Student: The target is an energy transducer TonB family protein from Enterobacterales, possibly just one domain of it.

Target sequence: MADWNSQLLAHLSRYKRYPAQAVRQRLQGVAQIRVTLDRTGNVLAVSLASSSGVMPLDKESVTLPQRAQPLPAPPAEVIGDNAQLTITIPISFDLREARR

The starting binder is an antibody Fv, with a heavy and a light chain.

Starting sequences: VH: QVQLVQSGAEVKKPGESVKVSCKASGYTFTDYYMHWVRQAPGQGLEWMGWIDPSNGDTQYNEKFKGRVTITADKSTSTAYMELSSLRSEDTAVYYCAREDKVELYWGQGTTVTVSS VL: DIQMTQSPSSLSASVGDRVTITCKASQNINSLLAWYQQKPGKAPKLLISSATTLQSGVPSRFSGSGSGTDFTLTISSLQPEDFATYFCQQMFITPWTFGQGTKVEIK

Backbone model:
């Protein structure tokens, strides 16, 4: 389970939507979000930790985890004895990804 | 302009509790998480937990096993950290730190000494 | 918990030297690593966030690099005011954890 971070990012990428407003205005960026989840991958809370500088991208970033739940469950070596954990996740928007 | 001003030094005996205050000014108190971090003499830094002042939600480092309580008073823009059942290894400088964009900005620290 | 291991624990260097401090995370933390400077009796001061982002007001002789598990803080030309202890911190997964620190002494 050394790659839980990679599984999580790949999972979120499948559900990510590039906002049409941002595509029309050719806006890109990276938002940092803070997600709290339980042992089974249920999303308990999401907040914006760092703005992309682009409001539509920030809004999609904070709504994405709930739409994508359950997230890949954190492995035992990551969550340990904790009932929940909070992770900081980059959500990237690159116009090359909006194609195809 | 942003300031975090903490309460003064404390001397405690084992088994007692301590409550450290952190008064914030120069920004909107409820818009940013407040963290508490401690540093034992000659040691590294240790994260104790955080609070979202807008709603009171907290998360704690399980190392402290329910001994830590973090609260916030919106009306005074002040965060508090209470540590109970003090032990000599709790002797440390305790810092509050405001988080902005995954970046911590620290108060001056409060020395708590636990000795018999 | 994610363990953060700094190297070296201490070093002595002369003014003008290039100083390199490393920080190794026990798991991938993406680039969610901060570097702090702490002088005796003072609170830590943020130097670098997100592995590479230099904070406003921090001299350009400080730089950060790395991602994943291996990170480096570099002081390109050490100055007398750089005598301090330096800490790394991960902000990827709670509990947030810090490296044990690197004490930089000026010869």
């Amino acid at each position: 389970m050394a790659d839980w971070n990679s599984q999580l990012l790949a999972h979120l990428s499948r559900y990510k939507r590039y906002p049409a407003q941002a595509v029309r205005q050719r806006l890109q960026g990276v938002a940092q979000i803070r997600v709290t989840l339980d042992r089974t991958g249920n999303v308990l809370a999401v907040s914006l930790a760092s703005s992309s500088g682009v409001m539509p991208l920030d809004k999609e970033s904070v709504t994405l985890p709930q739409r994508a739940q359950p997230l890949p469950a954190p492995p035992a070596e990551v969550i340990g004895d904790n009932a929940q954990l909070t992770i900081t996740i980059p959500i990237s928007f690159d116009l090359r990804e909006a194609r195809r | 302009q942003v300031q975090l001003v903490q309460s003064g030094a404390e001397v405690k005996k084992p088994g007692e509790s301590v409550k450290v205050s952190c008064k914030a000014s120069g920004y909107t108190f409820t818009d940013y998480y407040m963290h508490w971090v401690r540093q034992a003499p000659g040691q590294g830094l240790e994260w104790m937990g955080w609070i979202d002042p807008s709603n009171g939600d907290t998360q704690y480092n399980e190392k402290f096993k329910g001994r830590v309580t973090i609260t916030a008073d919106k009306s005074t823009s002040t965060a508090y950290m209470e540590l109970s059942s003090l032990r000599s290894e709790d002797t440390a400088v305790y810092y509050c730190a405001r988080e902005d964009k995954v970046e911590l900005y620290w108060g001056q620290g409060t020395t708590v000494t636990v000795s018999s | 918990d994610i363990q953060m291991t700094q190297s070296p624990s201490s070093l002595s260097a002369s003014v003008g030297d290039r100083v390199t401090i490393t920080c190794k995370a026990s798991q991938n933390i993406n680039s969610l690593l901060a570097w702090y400077q702490q002088k005796p009796g003072k609170a830590p001061k943020l130097l670098i966030s997100s592995a590479t982002t230099l904070q406003s007001g921090v001299p350009s002789r400080f730089s950060g690099s790395g991602s994943g598990t291996d990170f480096t803080l570099t002081i390109s030309s050490l100055q007398p005011e750089d005598f301090a202890t330096y800490f790394c911190q991960q902000m990827f997964i709670t509990p947030w954890t810090f490296g044990q620190g690197t004490k930089v002494e000026i010869k």

The structures here, and every verdict on binding, come from a structure prediction model's confidence in the interface; nothing is measured at the bench.

Step 1 makes two edits in CDR-H3, heavy E99D and heavy V102P, counting residues straight along each chain. Would the E99D/V102P variant hurt the binder's grip on the target?

Tutor: Yes, it would weaken predicted binding, and by a large margin. In the template, heavy E99 forms a salt bridge with target R34, and heavy V102 packs against target A49. With both edits in, the model can't place the binder reliably, so there are no new contacts to trust. D99 keeps the negative charge, so charge alone doesn't explain the drop. Proline's rigidity may upset the loop, but the edits come together and neither can be blamed. The starting design stays the template.

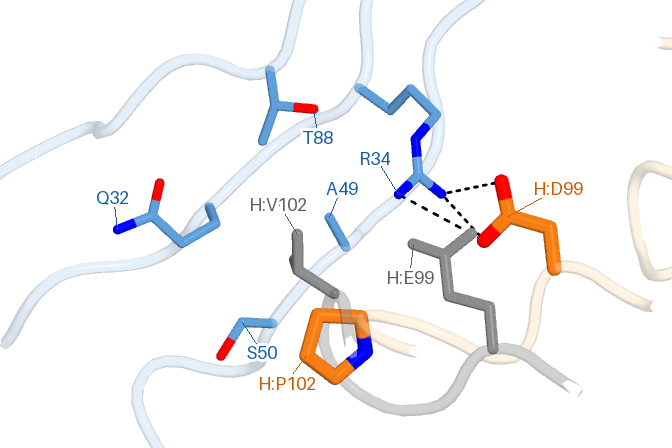
Close-up of heavy V102P and heavy E99D near target Q32, R34, A49, S50 and T88, with the old side chains in gray, the new ones in orange and the target's residues in blue. Only one of the repeated predictions is pictured each time, with dashes for its possible hydrogen bonds; only those that persist from model to model count as bonds in the text.

Student: Step 2 moves to CDR-L3 with light M91L and light F92Y. Is the M91L/F92Y variant a weaker or stronger partner for the target?

Tutor: Stronger, it appears from the prediction. Residue 91 keeps its backbone H-bond to target T88 whether it is M or L. At 92, F packs on target N5 and pairs backbone to backbone with T88. Y keeps that pairing, forms an H-bond to N5 and packs on target I87. The tyrosine hydroxyl probably helps by giving polar N5 a partner, though the gain belongs to the pair of edits. There are costs too: heavy V102 loses its packing on A49, light N30 loses its H-bond to N5, and heavy E62 now sits near target D81, another negative charge. Both edits carry forward.

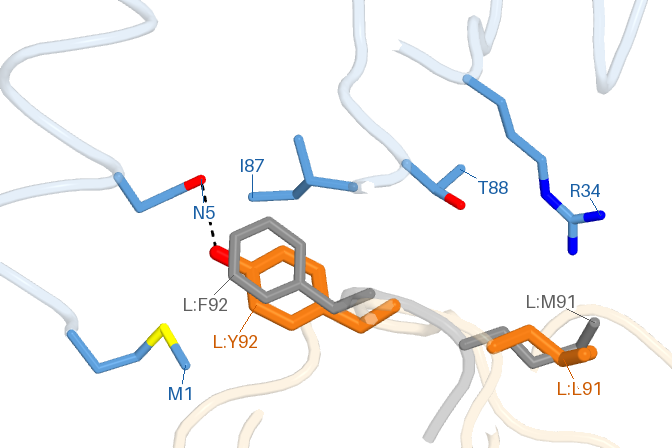
Close-up of light F92Y and light M91L, with target M1, N5, R34, I87 and T88.

Student: Step 3 enlarges that new tyrosine: light Y92W. Assess whether the Y92W variant is likely to gain or lose affinity for the target.

Tutor: Likely to lose affinity, and heavily, by the model's reckoning. The template's Y92 bonds to N5, packs on I87 and pairs with T88 through its backbone. With W92 the predicted placement becomes unreliable, so none of those contacts can be counted on. Tryptophan is also aromatic, so aromaticity isn't enough here; its extra bulk may be what doesn't fit. The template keeps Y92.

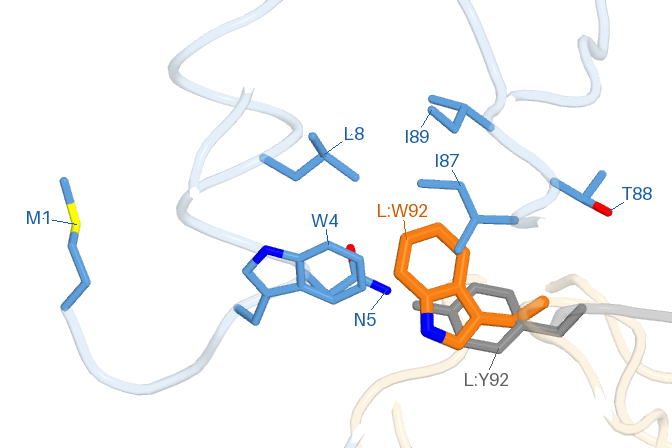
Close-up of light Y92W, with target M1, W4, N5, L8, I87, T88 and I89.

Student: Step 4 is next door, light L91D. I need a binder at least as good as the template. Does the L91D variant clear that bar?

Tutor: No, it is predicted to fall far short. L91's listed contact is an H-bond from its own backbone to T88, which doesn't depend directly on the side chain. Yet with D91 the model loses its confident placement. The contacts don't fully explain that; a fair inference is that a negative charge is poorly tolerated where a greasy side chain sat. L91 stays.

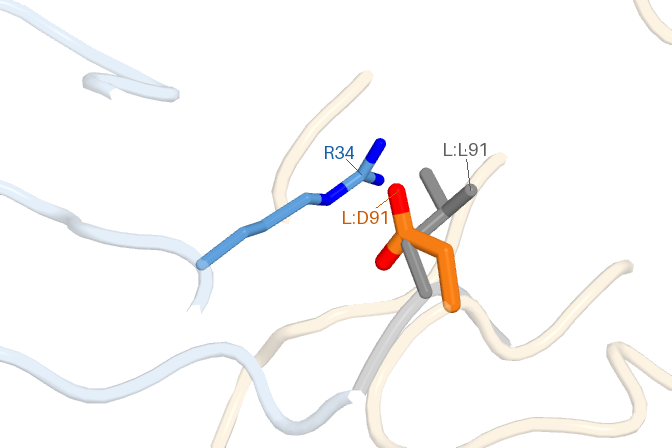
Close-up of light L91D, the variant laid onto the earlier design's pose, with target R34.

Student: Step 5 returns to the heavy chain, with Y33R in CDR-H1 and E99Y in CDR-H3. Would the Y33R/E99Y variant hurt the binder's grip on the target?

Tutor: Yes, it would weaken predicted binding by a large margin. Y33 only grazes target S47, while E99 holds the salt bridge with R34. The variant gets no dependable pose. Y99 has no charge to offer R34, and R33 adds a positive charge to the binder, so losing the charge pairing is a plausible cause. Still, the two edits aren't separated. The template is unchanged.

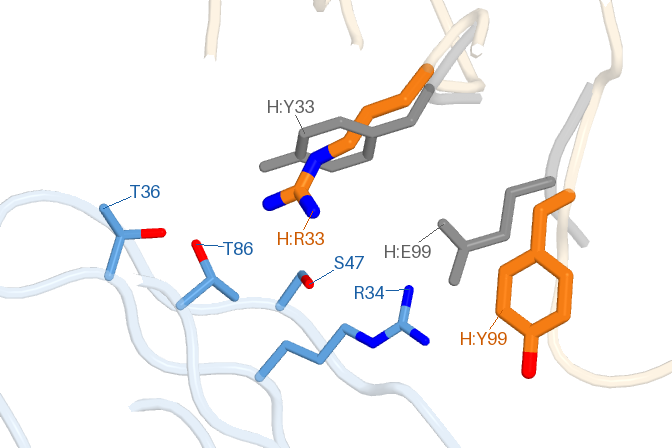
Close-up of heavy Y33R and heavy E99Y, the variant laid onto the earlier design's pose, with target R34, T36, S47 and T86.

Student: Step 6 is a single edit in CDR-H2, heavy Q59L. Is the Q59L variant a weaker or stronger partner for the target?

Tutor: Weaker, it appears, and the predicted drop is large. Q59 packs on target Q84 and H-bonds to target T86. L59 is close to Q in size, but its side chain can't form H-bonds, and the model no longer finds a pose it trusts. Since this edit stands alone, the loss is its own, and the missing polar group is the likeliest reason. Q59 stays.

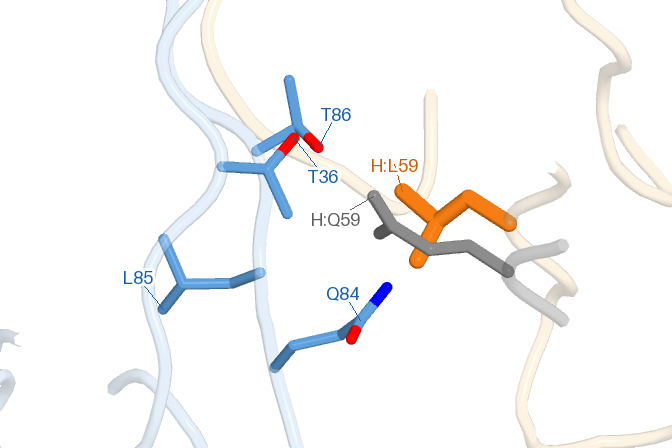
Close-up of heavy Q59L, with target T36, Q84, L85 and T86.

Student: Step 7 goes to CDR-L1, light N30Q. Assess whether the N30Q variant is likely to gain or lose affinity for the target.

Tutor: Likely neither; predicted affinity about holds. In the template N30 makes only slight contact with target N5 and P90, its earlier H-bond to N5 having gone in step 2. Q30 packs on P90 instead. Both side chains are polar amides, Q being one carbon longer, so a small effect is unsurprising. With no gain to bank, the template keeps N30.

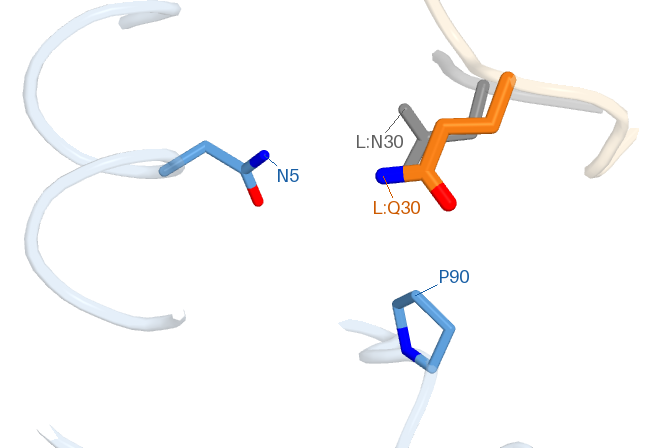
Close-up of light N30Q, with target N5 and P90.

Student: Step 8 pairs two CDR-L3 edits, light Y92F and light I93F. I need a binder at least as good as the template. Does the Y92F/I93F variant clear that bar?

Tutor: No, it falls well short in the prediction. Y92 has its bond to N5, its packing on I87 and its backbone pairing with T88. I93 packs on target M1, W4, L85 and I87. With two phenylalanines the predicted pose isn't dependable. F92 was workable in the starting design, so the larger I93F may be the heavier burden, but no variant tests it alone. Y92 and I93 remain.

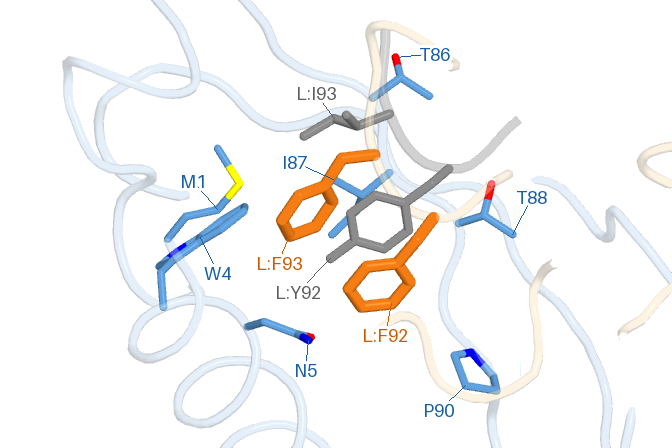
Close-up of light I93F and light Y92F, with target M1, W4, N5, T86, I87, T88 and P90.

Student: Step 9 is light L32H, in CDR-L1. Would the L32H variant hurt the binder's grip on the target?

Tutor: Yes, it would weaken predicted binding, and severely. L32 packs on T88, and once H32 replaces it the model has no reliable placement. Histidine is more polar than leucine, so it probably suits this packing spot less well. This is a lone edit, so the drop is its own. L32 stays.

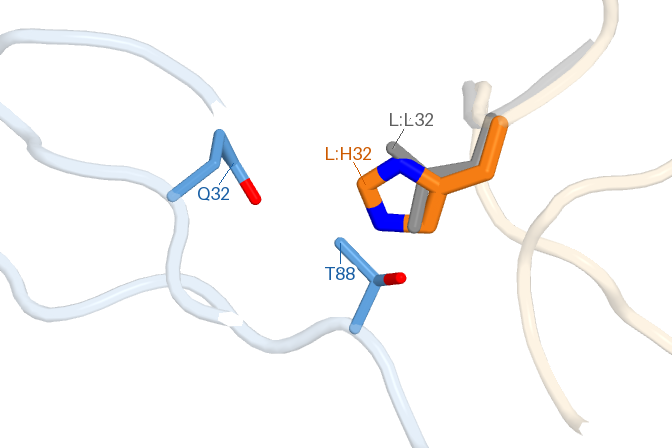
Close-up of light L32H, with target Q32 and T88.

Student: Step 10 combines heavy K101F in CDR-H3 with light Y92H in CDR-L3. Is the K101F/Y92H variant a weaker or stronger partner for the target?

Tutor: Weaker, it appears, again by a large predicted margin. K101 has only light contact with target A49 and S50, whereas Y92 has the N5, I87 and T88 contacts. The variant's pose can't be trusted. As Y92 does more at the interface, its loss may matter more, but the edits arrive together and the blame can't be divided. Neither is kept.

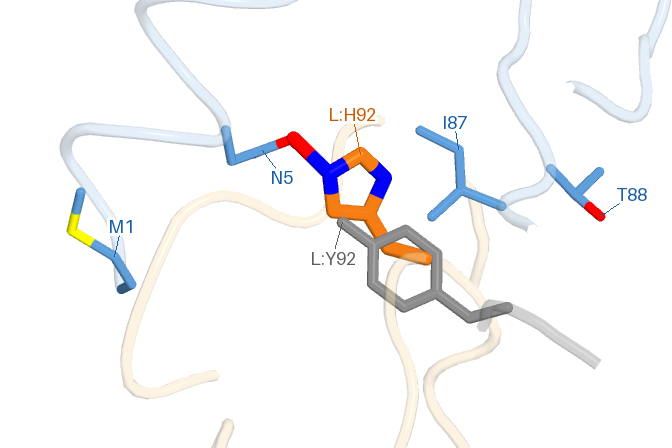
Close-up of light Y92H, with target M1, N5, I87 and T88.

Student: Step 11 revisits a CDR-H3 position from step 1: heavy V102F. Assess whether the V102F variant is likely to gain or lose affinity for the target.

Tutor: Likely to gain affinity, the model suggests. V102 has had no steady target contact since step 2. F102 packs on target Q32, R34, A49 and T88, and the larger hydrophobic side chain is probably what allows this reach. Heavy E62 also shifts, packing on target N82 and no longer crowding D81. It's a single edit, so the gain is its own, and F102 joins the template.

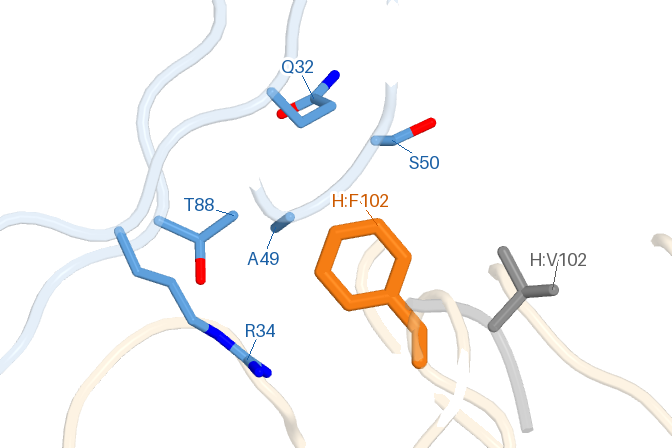
Close-up of heavy V102F, with target Q32, R34, A49, S50 and T88.

Student: Step 12 puts asparagine in two places, heavy T58N in CDR-H2 and heavy E99N in CDR-H3. I need a binder at least as good as the template. Does the T58N/E99N variant clear that bar?

Tutor: No, it is predicted to fall short, though less drastically than many earlier variants. T58 merely brushes Q84, and N58 has no steady contact. E99 gives up its salt bridge with R34, and N99 lightly touches target G53 and V54 in a pose that differs from the template's. Asparagine carries no charge to pair with R34, a likely factor, but the edits are joined. The template holds.

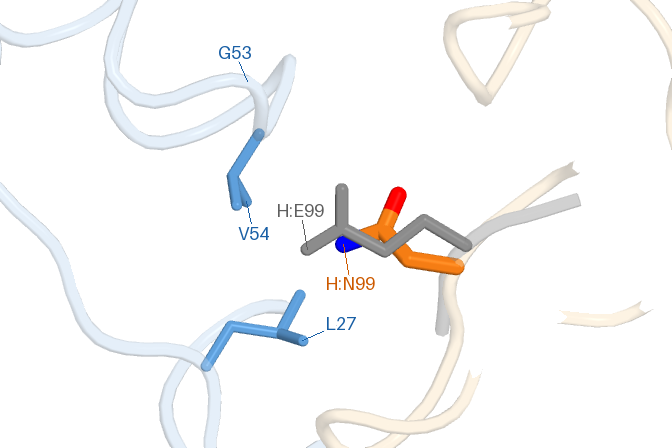
Close-up of heavy E99N, the old binder laid onto the new pose, with target L27, G53 and V54.

Student: Step 13 shrinks a large CDR-H2 side chain: heavy W50T. Would the W50T variant hurt the binder's grip on the target?

Tutor: Yes, it would weaken predicted binding, by a clear but not extreme amount. W50 packs on R34 and T86; T50 has no steady contact with the target. Threonine is probably just too small to cover the same surface. W50 stays.

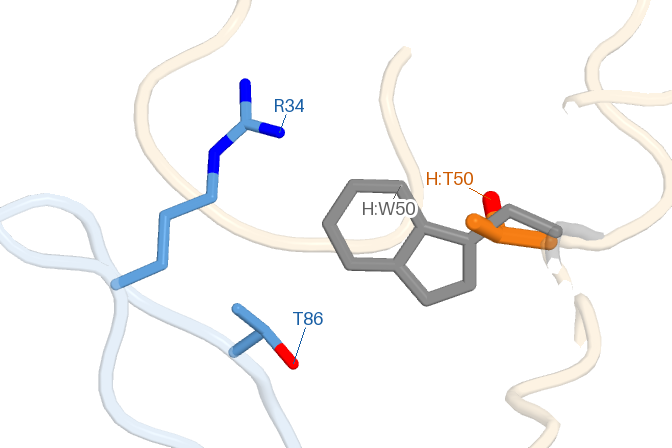
Close-up of heavy W50T, with target R34 and T86.

Student: Step 14 goes back to CDR-H1 with heavy Y33M. Is the Y33M variant a weaker or stronger partner for the target?

Tutor: Stronger, it appears from the prediction, but the contacts at 33 don't say why. Y33 just grazes S47, and M33 has no steady target contact at all. Elsewhere, light L91 gains a backbone H-bond to R34, while heavy E62 loses its packing on N82. Whether the new bond drives the gain is uncertain. M33 is carried forward.

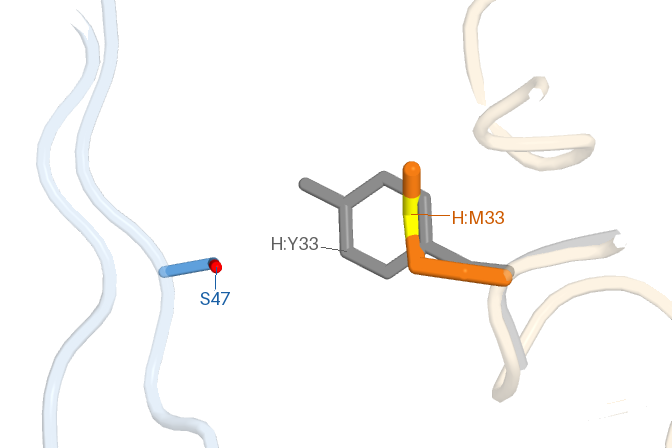
Close-up of heavy Y33M, with target S47.

Student: Step 15 tries light N30F in CDR-L1. Assess whether the N30F variant is likely to gain or lose affinity for the target.

Tutor: Likely to lose affinity, the model indicates. N30 lightly touches N5 and P90, and F30 has no steady contact. Q was tolerated here in step 7, so a polar side chain may suit the spot better than a bulky aromatic one. N30 stays.

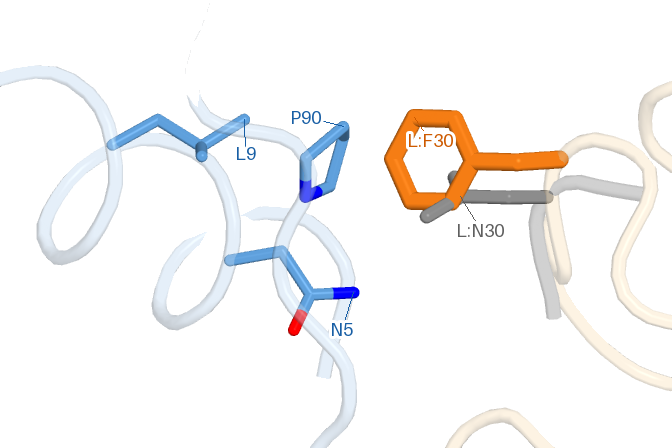
Close-up of light N30F, with target N5, L9 and P90.

Student: Step 16 is heavy K101V in CDR-H3. I need a binder at least as good as the template. Does the K101V variant clear that bar?

Tutor: No, it is expected to fall short. Yet K101 and V101 touch A49 and S50 equally lightly, and the variant even gains E62 packing on N82. The contacts leave the result unexplained. K101 stays.

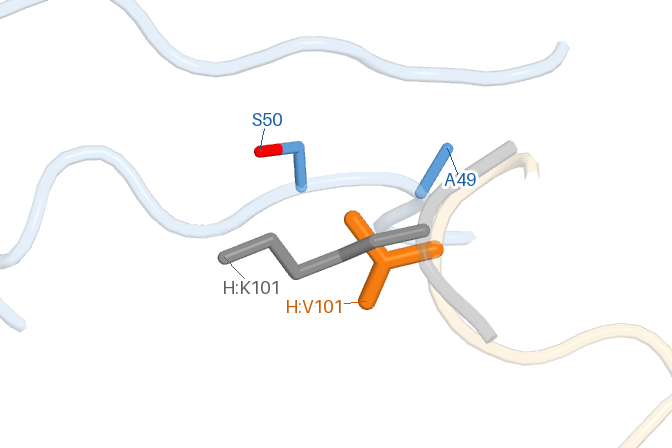
Close-up of heavy K101V, with target A49 and S50.

Student: So which design finishes best?

Tutor: The template from step 14, which carries light M91L and F92Y, and heavy V102F and Y33M. It is predicted to be far better than the start, though the model is only moderately confident in its interface.

Final sequences: VH: QVQLVQSGAEVKKPGESVKVSCKASGYTFTDYMMHWVRQAPGQGLEWMGWIDPSNGDTQYNEKFKGRVTITADKSTSTAYMELSSLRSEDTAVYYCAREDKFELYWGQGTTVTVSS VL: DIQMTQSPSSLSASVGDRVTITCKASQNINSLLAWYQQKPGKAPKLLISSATTLQSGVPSRFSGSGSGTDFTLTISSLQPEDFATYFCQQLYITPWTFGQGTKVEIK

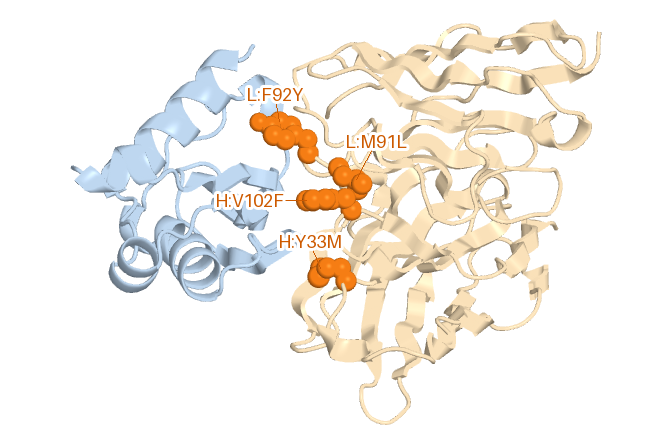
The whole final complex, target in pale blue and binder in pale orange, with the side chains that differ from the start shown as orange spheres.

Student: What does this target want from a binder?

Tutor: The predictions favor a binder that lines up with the target strand around T86 to T88 and also covers R34.

On the light chain, they favor Y at 92, which reaches N5 and I87 while its backbone pairs with T88. W fails there on its own; F and H fail only alongside other edits. L at 32 suits T88 better than H does, and L at 91 is far better than D. I93 packs on I87 and is best left alone, though I93F was never tested singly. Position 30 accepts N or Q, but not F.

On the heavy chain, W50 supplies broad packing on R34 and T86, and Q59 supplies a polar partner for T86. F102 adds hydrophobic cover over Q32, R34, A49, S50 and T88. E99 should probably stay, since its negative charge pairs with R34, but every edit there came with another. K101 does better than V, and M33 better than Y, for reasons the contacts don't show.

What to avoid, then, is a negative charge at light 91, trading away Q59's polar group, shrinking W50, and assuming a bigger aromatic is always better: it helps at heavy 102 and hurts at light 92 and 30.